Nanobody design against a Pedobacter DUF3892 domain-containing protein

Target sequence: MAFEVQIMCVNKTTKPDPHKRISSIGGEHKGKKWHISVETAIRGIEAGHWEFYTLVNDQKRYVEIAVSTQGNKYLATSDSADTLDLIGLENCTVHD

Starting nanobody, numbered sequentially along the chain: EVQLVESGGGLVQAGGSLRLSCVASGITSRDFHMAWYRQPPGNERDWVATIMDILPGYADSVKGRFTVSRDNAKNTLYLQMNSLEPEDTATYYCWDLDRNIWGQGTLVTVSS

Backbone model:
């Protein structure tokens, strides 16, 4: 039902908590670049409008919403409740 | 202070077309993420289409018949509805994803 979108890049904060390290996500779809905040991404997932994934060694790792021990929502991959696959992506370049 | 106003609804025969508009007022940013929902009579609101930055997404029931788009200069979201069917009869709402704000709705009635 939701459309699947590959995350190809992220922008990062200087915060030491990896659950708060990513500020925004982005990618390219049909030759056009897109870029949204993590907050927008979470709202869209919760609304059922889209699903996100990353490719690691040519395998999809779907993105899920996780909740930290402090109650904060963040993006994680489905294979482990960590953000390392996302943090390792290149920084986003926005083209208008 | 931000308001969403839908327009363009009306009565149309099956097979016909309508174009809905949703104007966002009170916004100075052109970077918004918005969706169309519809509420058939006696039913809950159902997702129709979303525009995420530059990417459109659609519910399966409208894919290929409806097109969502936006005009950033006018702060307006559009829904072009083609090949309308009686099942498309509903009040159509726009929703601002980031602000969790709904418009008042515009009624679309598709007669067979």
């Amino acid at each position: 039902m939701a459309f699947e979108v590959q995350i190809m890049c992220v922008n990062k904060t200087t915060k030491p908590d990896p659950h708060k390290r990513i500020s925004s996500i982005g990618g390219e779809h049909k030759g056009k670049k897109w870029h949204i905040s993590v907050e927008t991404a979470i709202r869209g997932i919760e609304a059922g409008h889209w699903e996100f994934y990353t490719l690691v060694n040519d395998q999809k790792r779907y993105v899920e919403i996780a909740v930290s021990t402090q109650g904060n929502k963040y993006l994680a991959t489905s294979d482990s409740a960590d953000t390392l696959d996302l943090i390792g992506l290149e920084n986003c370049t926005v083209h208008d | 202070e931000v308001q969403l106003v839908e327009s363009g609804g009306g009565l149309v025969q099956a097979g016909g077309s309508l174009r809905l508009s949703c104007v966002a007022s009170g916004i100075t940013s052109r970077d918004f993420h918005m969706a169309w929902y519809r509420q058939p009579p006696g039913n809950e609101r159902d997702w129709v289409a979303t525009i995420m930055d530059i990417l459109p997404g659609y519910a399966d029931s409208v894919k290929g018949r409806f097109t969502v788009s936006r005009d950033n200069a006018k702060n307006t979201l559009y829904l072009q509805m083609n090949s309308l069917e009686p099942e498309d009869t509903a009040t159509y709402y726009c929703w601002d994803l980031d602000r969790n704000i709904w418009g008042q709705g515009t009624l679309v009635t598709v007669s067979s």

All structures and effects on binding described here were computed, not measured.

Round 1. The bottom line on Ala35Ile, in the binder's CDR1, was essentially unchanged predicted binding. Alanine had only grazed the target's loop residue His49, while isoleucine rested against it. However, binder Trp47 lost its hydrogen bond to that histidine, so the gain may have been cancelled out. The starting design remained the parent.

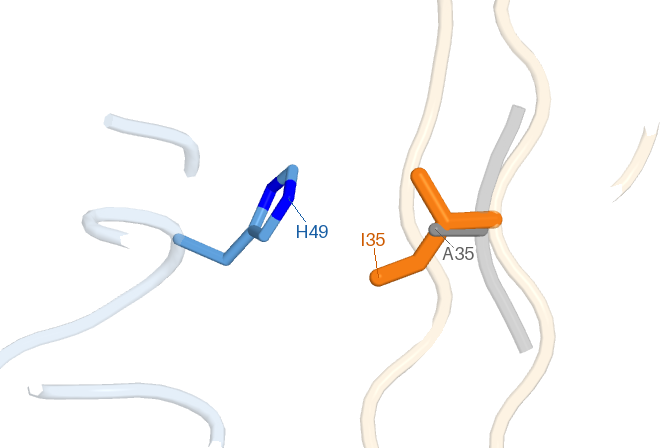
Ala35Ile beside target His49, with the old side chain in gray, the new one in orange and target residues in blue. Here and below, any dashes link polar atoms that lie close in one sampled model; the text follows the consensus of the predictions, so the two can differ.

Round 2. Owing to Leu97Tyr in CDR3, the modelled complex strengthened. Leucine had lain against target Arg43 and Gly44, on a helix, and Trp50, on a strand. Tyrosine kept these contacts, hydrogen-bonded to Arg43 through its backbone and reached target His49, replacing binder Trp47 and Thr50 as a hydrogen-bond partner there. A long ring with a polar tip plausibly suited this partly polar surface. The variant became the parent.

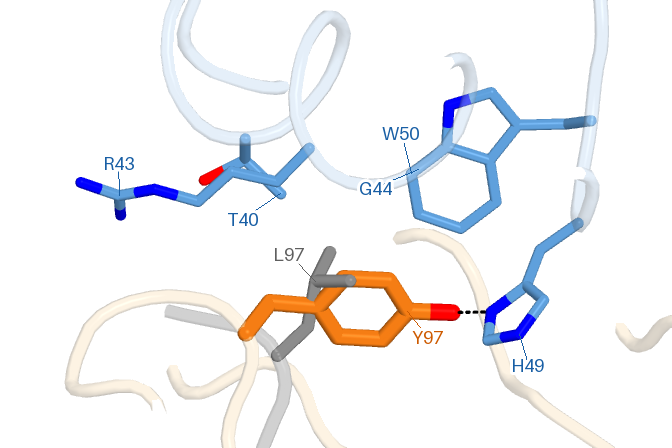
Leu97Tyr with target Arg43, Gly44, His49 and Trp50.

Round 3. With Ile54Leu in CDR2 and Tyr97His and Asp98Asn in CDR3, the binder was predicted to bind much worse. Ile54 had covered target Lys32, Lys33 and Trp34, whereas leucine only brushed Lys33. His97 retained just target Arg43, and Asn98 hydrogen-bonded to that arginine instead of target Thr40. The binder shifted and its Tyr37 left target His49. The parent was kept.

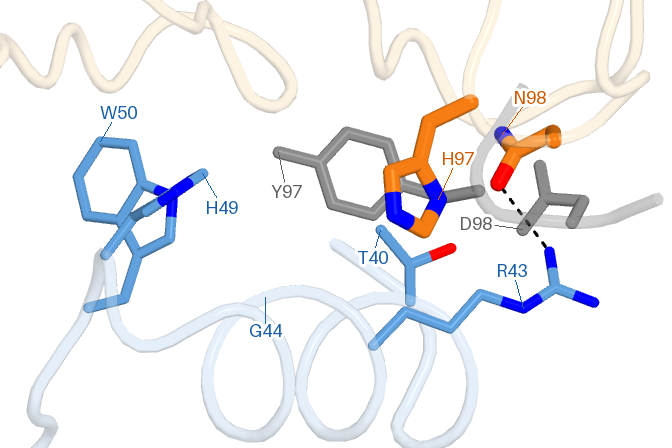
Tyr97His and Asp98Asn near target Thr40, Arg43 and His49.

Round 4. For Ile54Leu, Leu55Pro and Asp98Phe, predicted binding was far lower, with no reliable placement of the binder. In the parent, Leu55 lay against target Phe3, Val5, His29 and Trp34. Proline could have cost that hydrophobic cover, and phenylalanine could not reproduce Asp98's side-chain hydrogen bonding, but neither was tested alone. The variant was dropped.

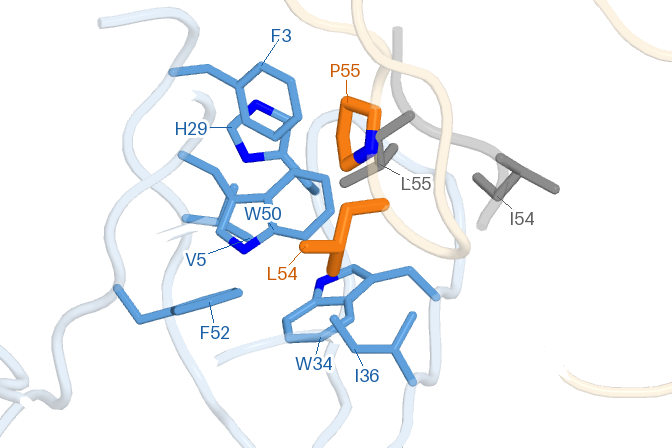
Ile54Leu and Leu55Pro laid onto the parent's pose, near target Phe3, Val5, His29 and Trp34.

Round 5. The net result of His33Ser, Met52Leu and Tyr97Leu was about the same predicted binding. Ser33 in CDR1 had less contact with target Thr40. Met52 in CDR2 had spanned a hydrophobic patch of target Phe3, Val5, Trp34, Ile36, Trp50 and Phe52, of which leucine reached only Ile36, Trp50 and Phe52. Leu97 kept just its backbone bond to target Arg43. Binder Trp47 and Thr50 regained their hydrogen bonds to target His49, perhaps compensating. The parent stayed.

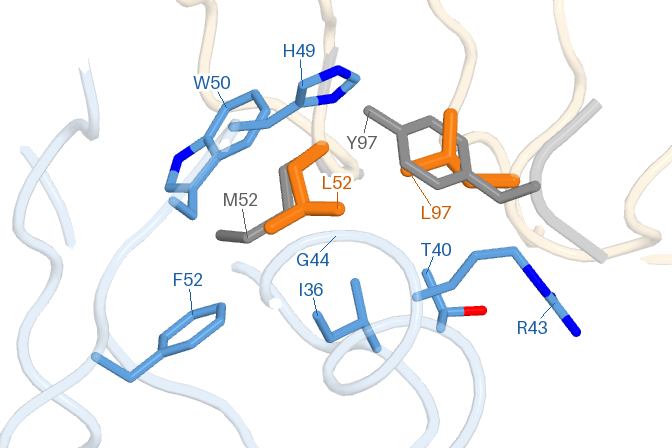
Met52Leu and Tyr97Leu with target Ile36, Arg43, Trp50 and Phe52.

Round 6. With Ala35Asn, Asp53Gly and Tyr97Asn, the predicted complex weakened sharply and its arrangement became uncertain. Asp53 in CDR2 had touched target Trp34 and hydrogen-bonded to the backbone of target His35. Removing that side chain along with the Tyr97 ring may have loosened both loops at once. None of these mutations was kept.

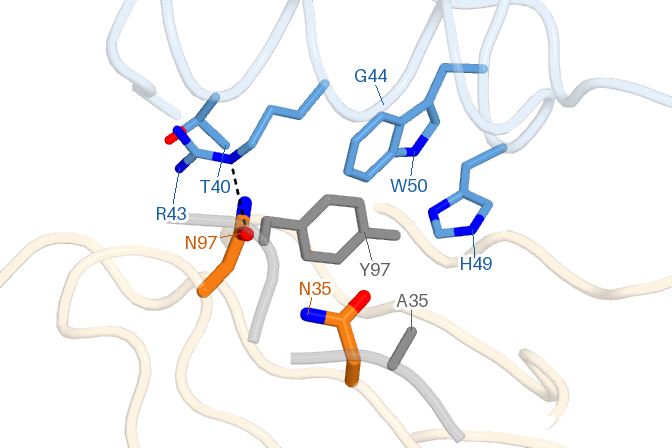
Tyr97Asn and Ala35Asn near target Arg43, His49 and Trp50.

Round 7. The Met52Phe variant was predicted to bind much worse, and no dependable pose emerged. Phenylalanine would seem a natural match for the aromatic target patch that Met52 covered. A rigid ring may have been harder to fit than flexible methionine in this version of CDR2, although there were no contacts to confirm it. The parent was retained.

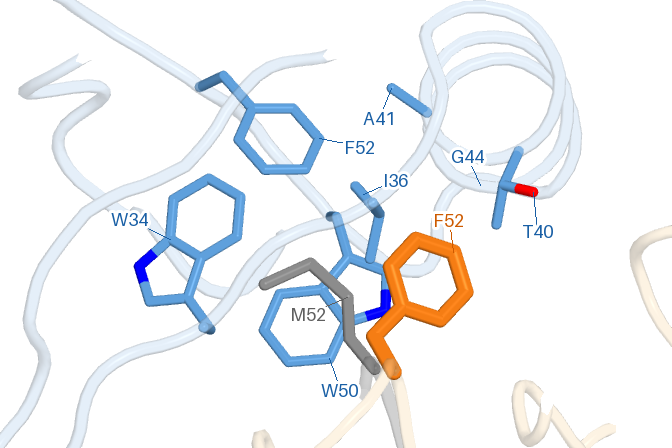
Met52Phe beside target Trp34, Ile36, Trp50 and Phe52.

Round 8. For Asp53Thr, Trp95Ser and Tyr97Lys, expected binding was far lower, and the binder's position was unresolved. Trp95 in CDR3 had rested on target His49. The mutations removed both aromatic rings from that contact and put a positive charge near target Arg43, either of which could have hurt. The variant was discarded.

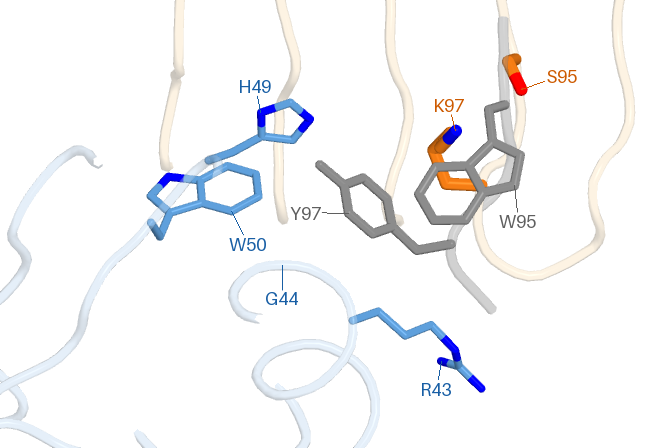
Tyr97Lys and Trp95Ser with target Arg43, His49 and Trp50.

Round 9. The outcome of Asp53Gly, Ile54Arg and Tyr97Arg was much poorer predicted binding, without a trustworthy pose. The arginines replaced residues that had faced target Lys32, Lys33 and Arg43, so charge repulsion was plausible, though inseparable from the loss of Asp53. The parent was unchanged.

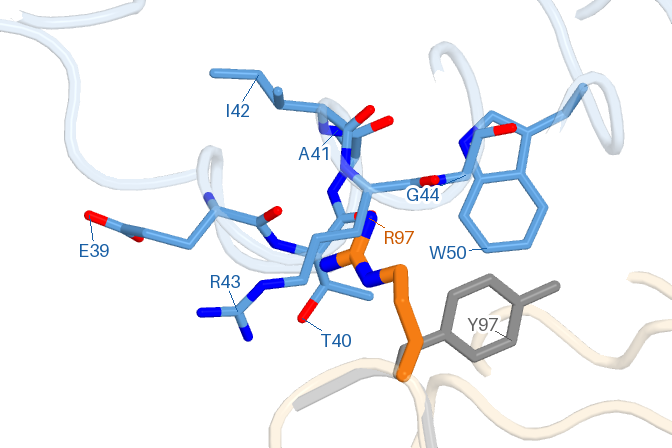
Tyr97Arg laid onto the parent's pose, near target Thr40, Arg43 and Trp50.

Round 10. Owing to Asp53Ser, Gly57Ser and Tyr97Gln, the modelled complex weakened. Ser53 lost the bond to the target's His35 backbone, and Gln97 only skimmed target Arg43. In a shifted pose, Ser57 in CDR2 gained contact with target Trp50 and a hydrogen bond to the backbone of target His49, but binder Tyr37 let go of that histidine. The gains apparently fell short, and the parent stayed.

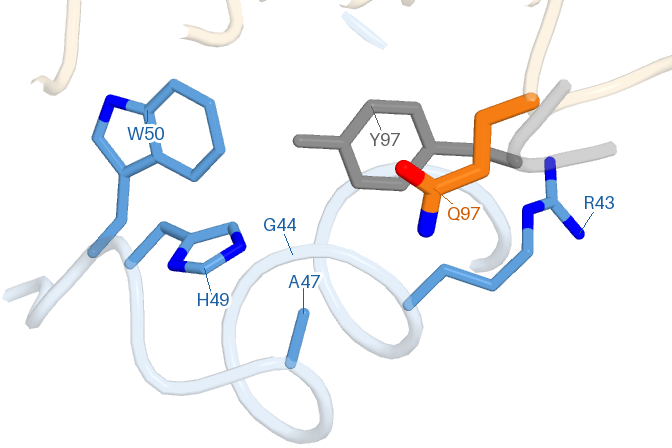
Tyr97Gln with target Arg43, His49 and Trp50.

Round 11. The Pro56Val variant, changed in CDR2, was predicted to bind worse. Proline had been at the fringe of target Phe3, and valine was equally marginal at target Trp50. Yet binder Met52 lost target Val5, Trp34 and Phe52, which suggested that position 56 acted through the shape of the loop. The mutation was set aside.

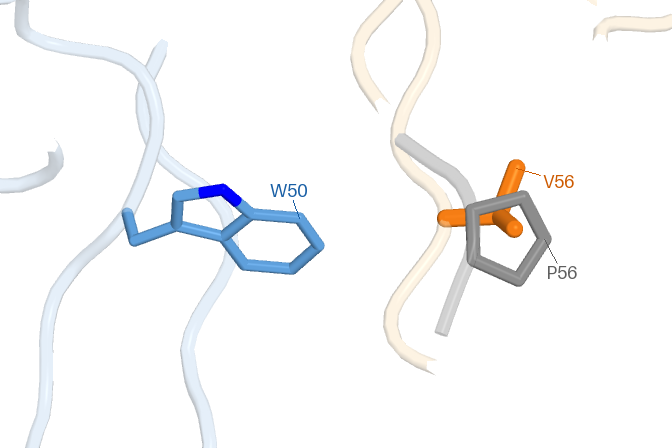
Pro56Val beside target Trp50.

Round 12. For Met52Ile, Asp53Tyr and Pro56Phe, computed binding was far lower. The shorter, branched Ile52 reached only target Ile36 and Trp50. Tyr53 lay against target Trp34 and His35 without the backbone hydrogen bond, and Phe56 hardly met target Phe3. Binder Leu55 also lost Trp34, so thinner coverage of the target's strands was a likely cause. The parent was kept.

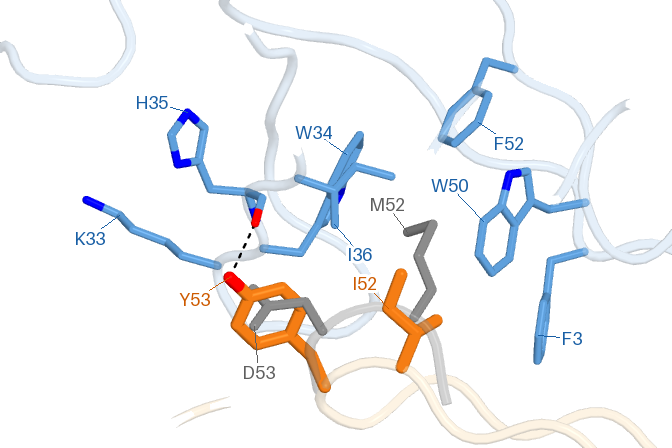
Met52Ile and Asp53Tyr with target Trp34, His35, Ile36 and Trp50.

Round 13. The bottom line on Met52Phe, Ile54Glu and Pro56Val was improved predicted binding. Binder Phe52 covered the same patch as methionine, Glu54 traded isoleucine's nonpolar contacts for a salt bridge with target Lys32, and Val56 stayed peripheral. Binder Thr50 regained a hydrogen bond to target His49 as Tyr37 lost its own, and binder Arg70 came near the like charge of Lys32. Met52Phe and Pro56Val had each lowered predicted binding alone, so the benefit seemed to need the glutamate or the combination. This variant became the parent.

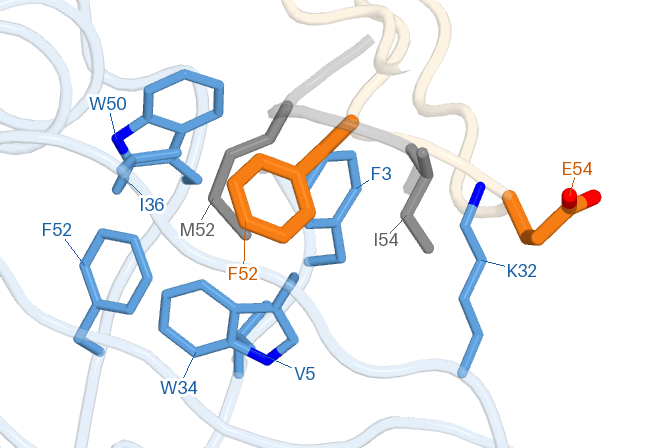
Met52Phe and Ile54Glu with target Lys32, Trp34, Ile36 and Trp50.

Round 14. With Phe52Leu, Glu54Leu and Asp98Ser, the predicted complex weakened greatly. Leu52 touched only target Trp50, and Leu54 met target Lys32 without a salt bridge. Ser98 preserved the hydrogen bonds to target Thr40 and Arg43, pointing toward the CDR2 changes as the likelier cause. The parent stayed.

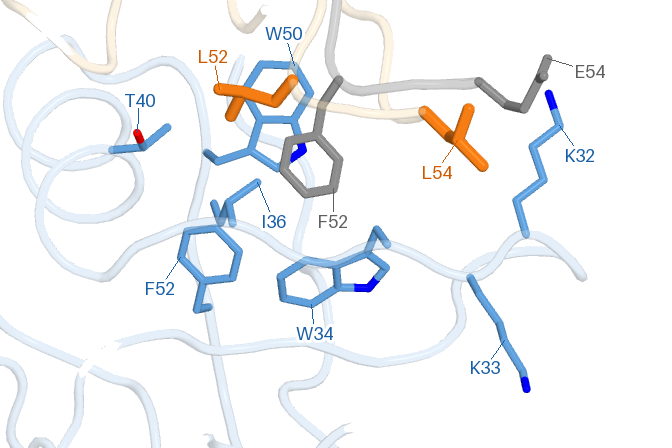
Phe52Leu and Glu54Leu near target Lys32, Trp34 and Trp50.

Round 15. The variant with Phe52Tyr, Val56Leu and Tyr97Phe was predicted to bind much worse and could not be placed reliably. It added a hydroxyl at the target's hydrophobic patch and removed the one presumably bonding to target His49. Which change mattered was unclear, and none was kept.

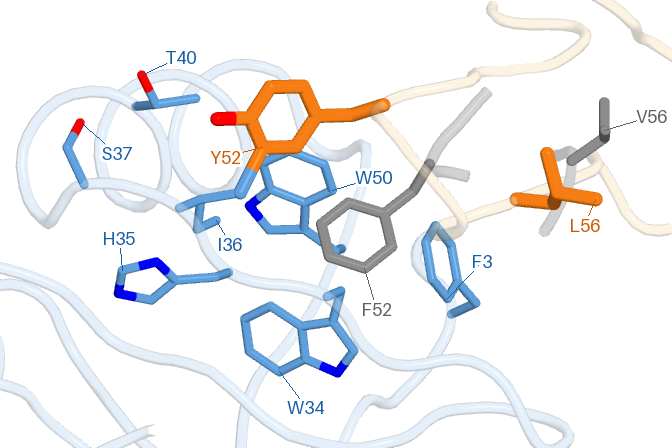
Phe52Tyr and Val56Leu near target Phe3, Trp34, Ile36 and Trp50.

Round 16. For Tyr97Arg alone, predicted binding was far lower, with no credible pose. Tyrosine had lain against target Arg43, Gly44 and Trp50, so a positive charge there probably clashed with Arg43, consistent with rounds 8 and 9. The parent was retained.

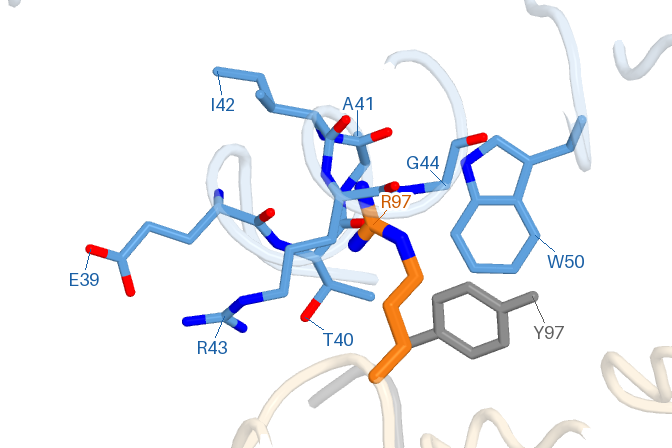
Tyr97Arg laid onto the parent's pose, beside target Arg43, Gly44 and Trp50.

Round 17. The result of Tyr97Asn was much poorer predicted binding. Asparagine touched only target Arg43, the pose moved, and binder Phe52 lost target Phe3 and Phe52. A short polar side chain seemed unable to hold CDR3 in place, with effects reaching CDR2. Tyrosine was kept.

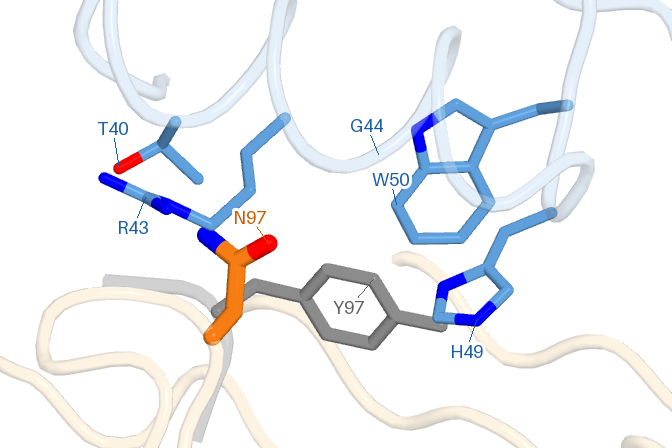
Tyr97Asn with target Arg43, His49 and Trp50.

Round 18. Owing to Val56Tyr, Trp95Phe and Tyr97Leu, the modelled complex strengthened. Tyr56 still only grazed target Phe3, and Phe95 met target Arg43 as tryptophan had. Leu97 kept the backbone bond to Arg43 and lay against target His49 and Trp50, giving up tyrosine's hydrogen bond to His49. Binder Tyr37 regained its bond to that histidine, His33 bonded to the target's His35 backbone, and Arg70 moved away from target Lys32. The gain may have come from this overall reseating, and no single mutation could be credited. The variant was carried forward.

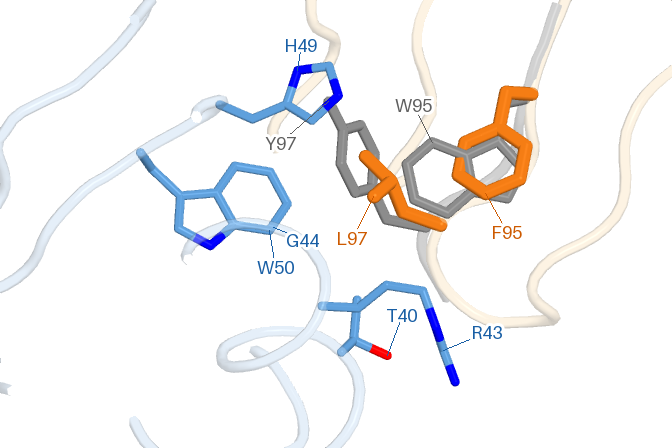
Tyr97Leu and Trp95Phe with target Arg43, His49 and Trp50.

The round 18 design was the best overall, with a confidently modelled interface and far better predicted binding than the start. It differed from the start by Met52Phe, Ile54Glu, Pro56Tyr and Trp95Phe, with position 97 back at leucine.

Final sequence: EVQLVESGGGLVQAGGSLRLSCVASGITSRDFHMAWYRQPPGNERDWVATIFDELYGYADSVKGRFTVSRDNAKNTLYLQMNSLEPEDTATYYCFDLDRNIWGQGTLVTVSS

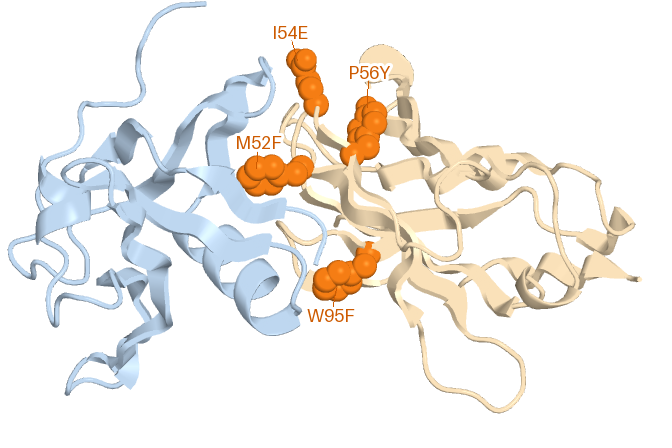
The final complex, with the target in pale blue, the binder in pale orange and side chains that differ from the start as orange spheres.

On the target's strands, the predictions favored broad hydrophobic cover of the patch around Phe3, Trp34 and Trp50. Binder position 52 supplied it with methionine, or with phenylalanine when accompanied by Glu54 and a replacement for Pro56, and Leu55 helped at the edge. The best designs paired Glu54 with target Lys32 and kept Asp53 bonded to the target's His35 backbone. Every variant replacing Asp53 fared worse, though always with other mutations.

At the target's helix and the adjoining loop, the predictions favored leucine or tyrosine at binder position 97, an aromatic residue at 95, Asp98 bonded to target Thr40, and hydrogen bonds to target His49 from binder residues such as Tyr37 and Thr50. They argued against positive or short polar side chains at 97, and against judging CDR2 mutations singly, since changes that were unfavorable alone formed part of a favorable combination.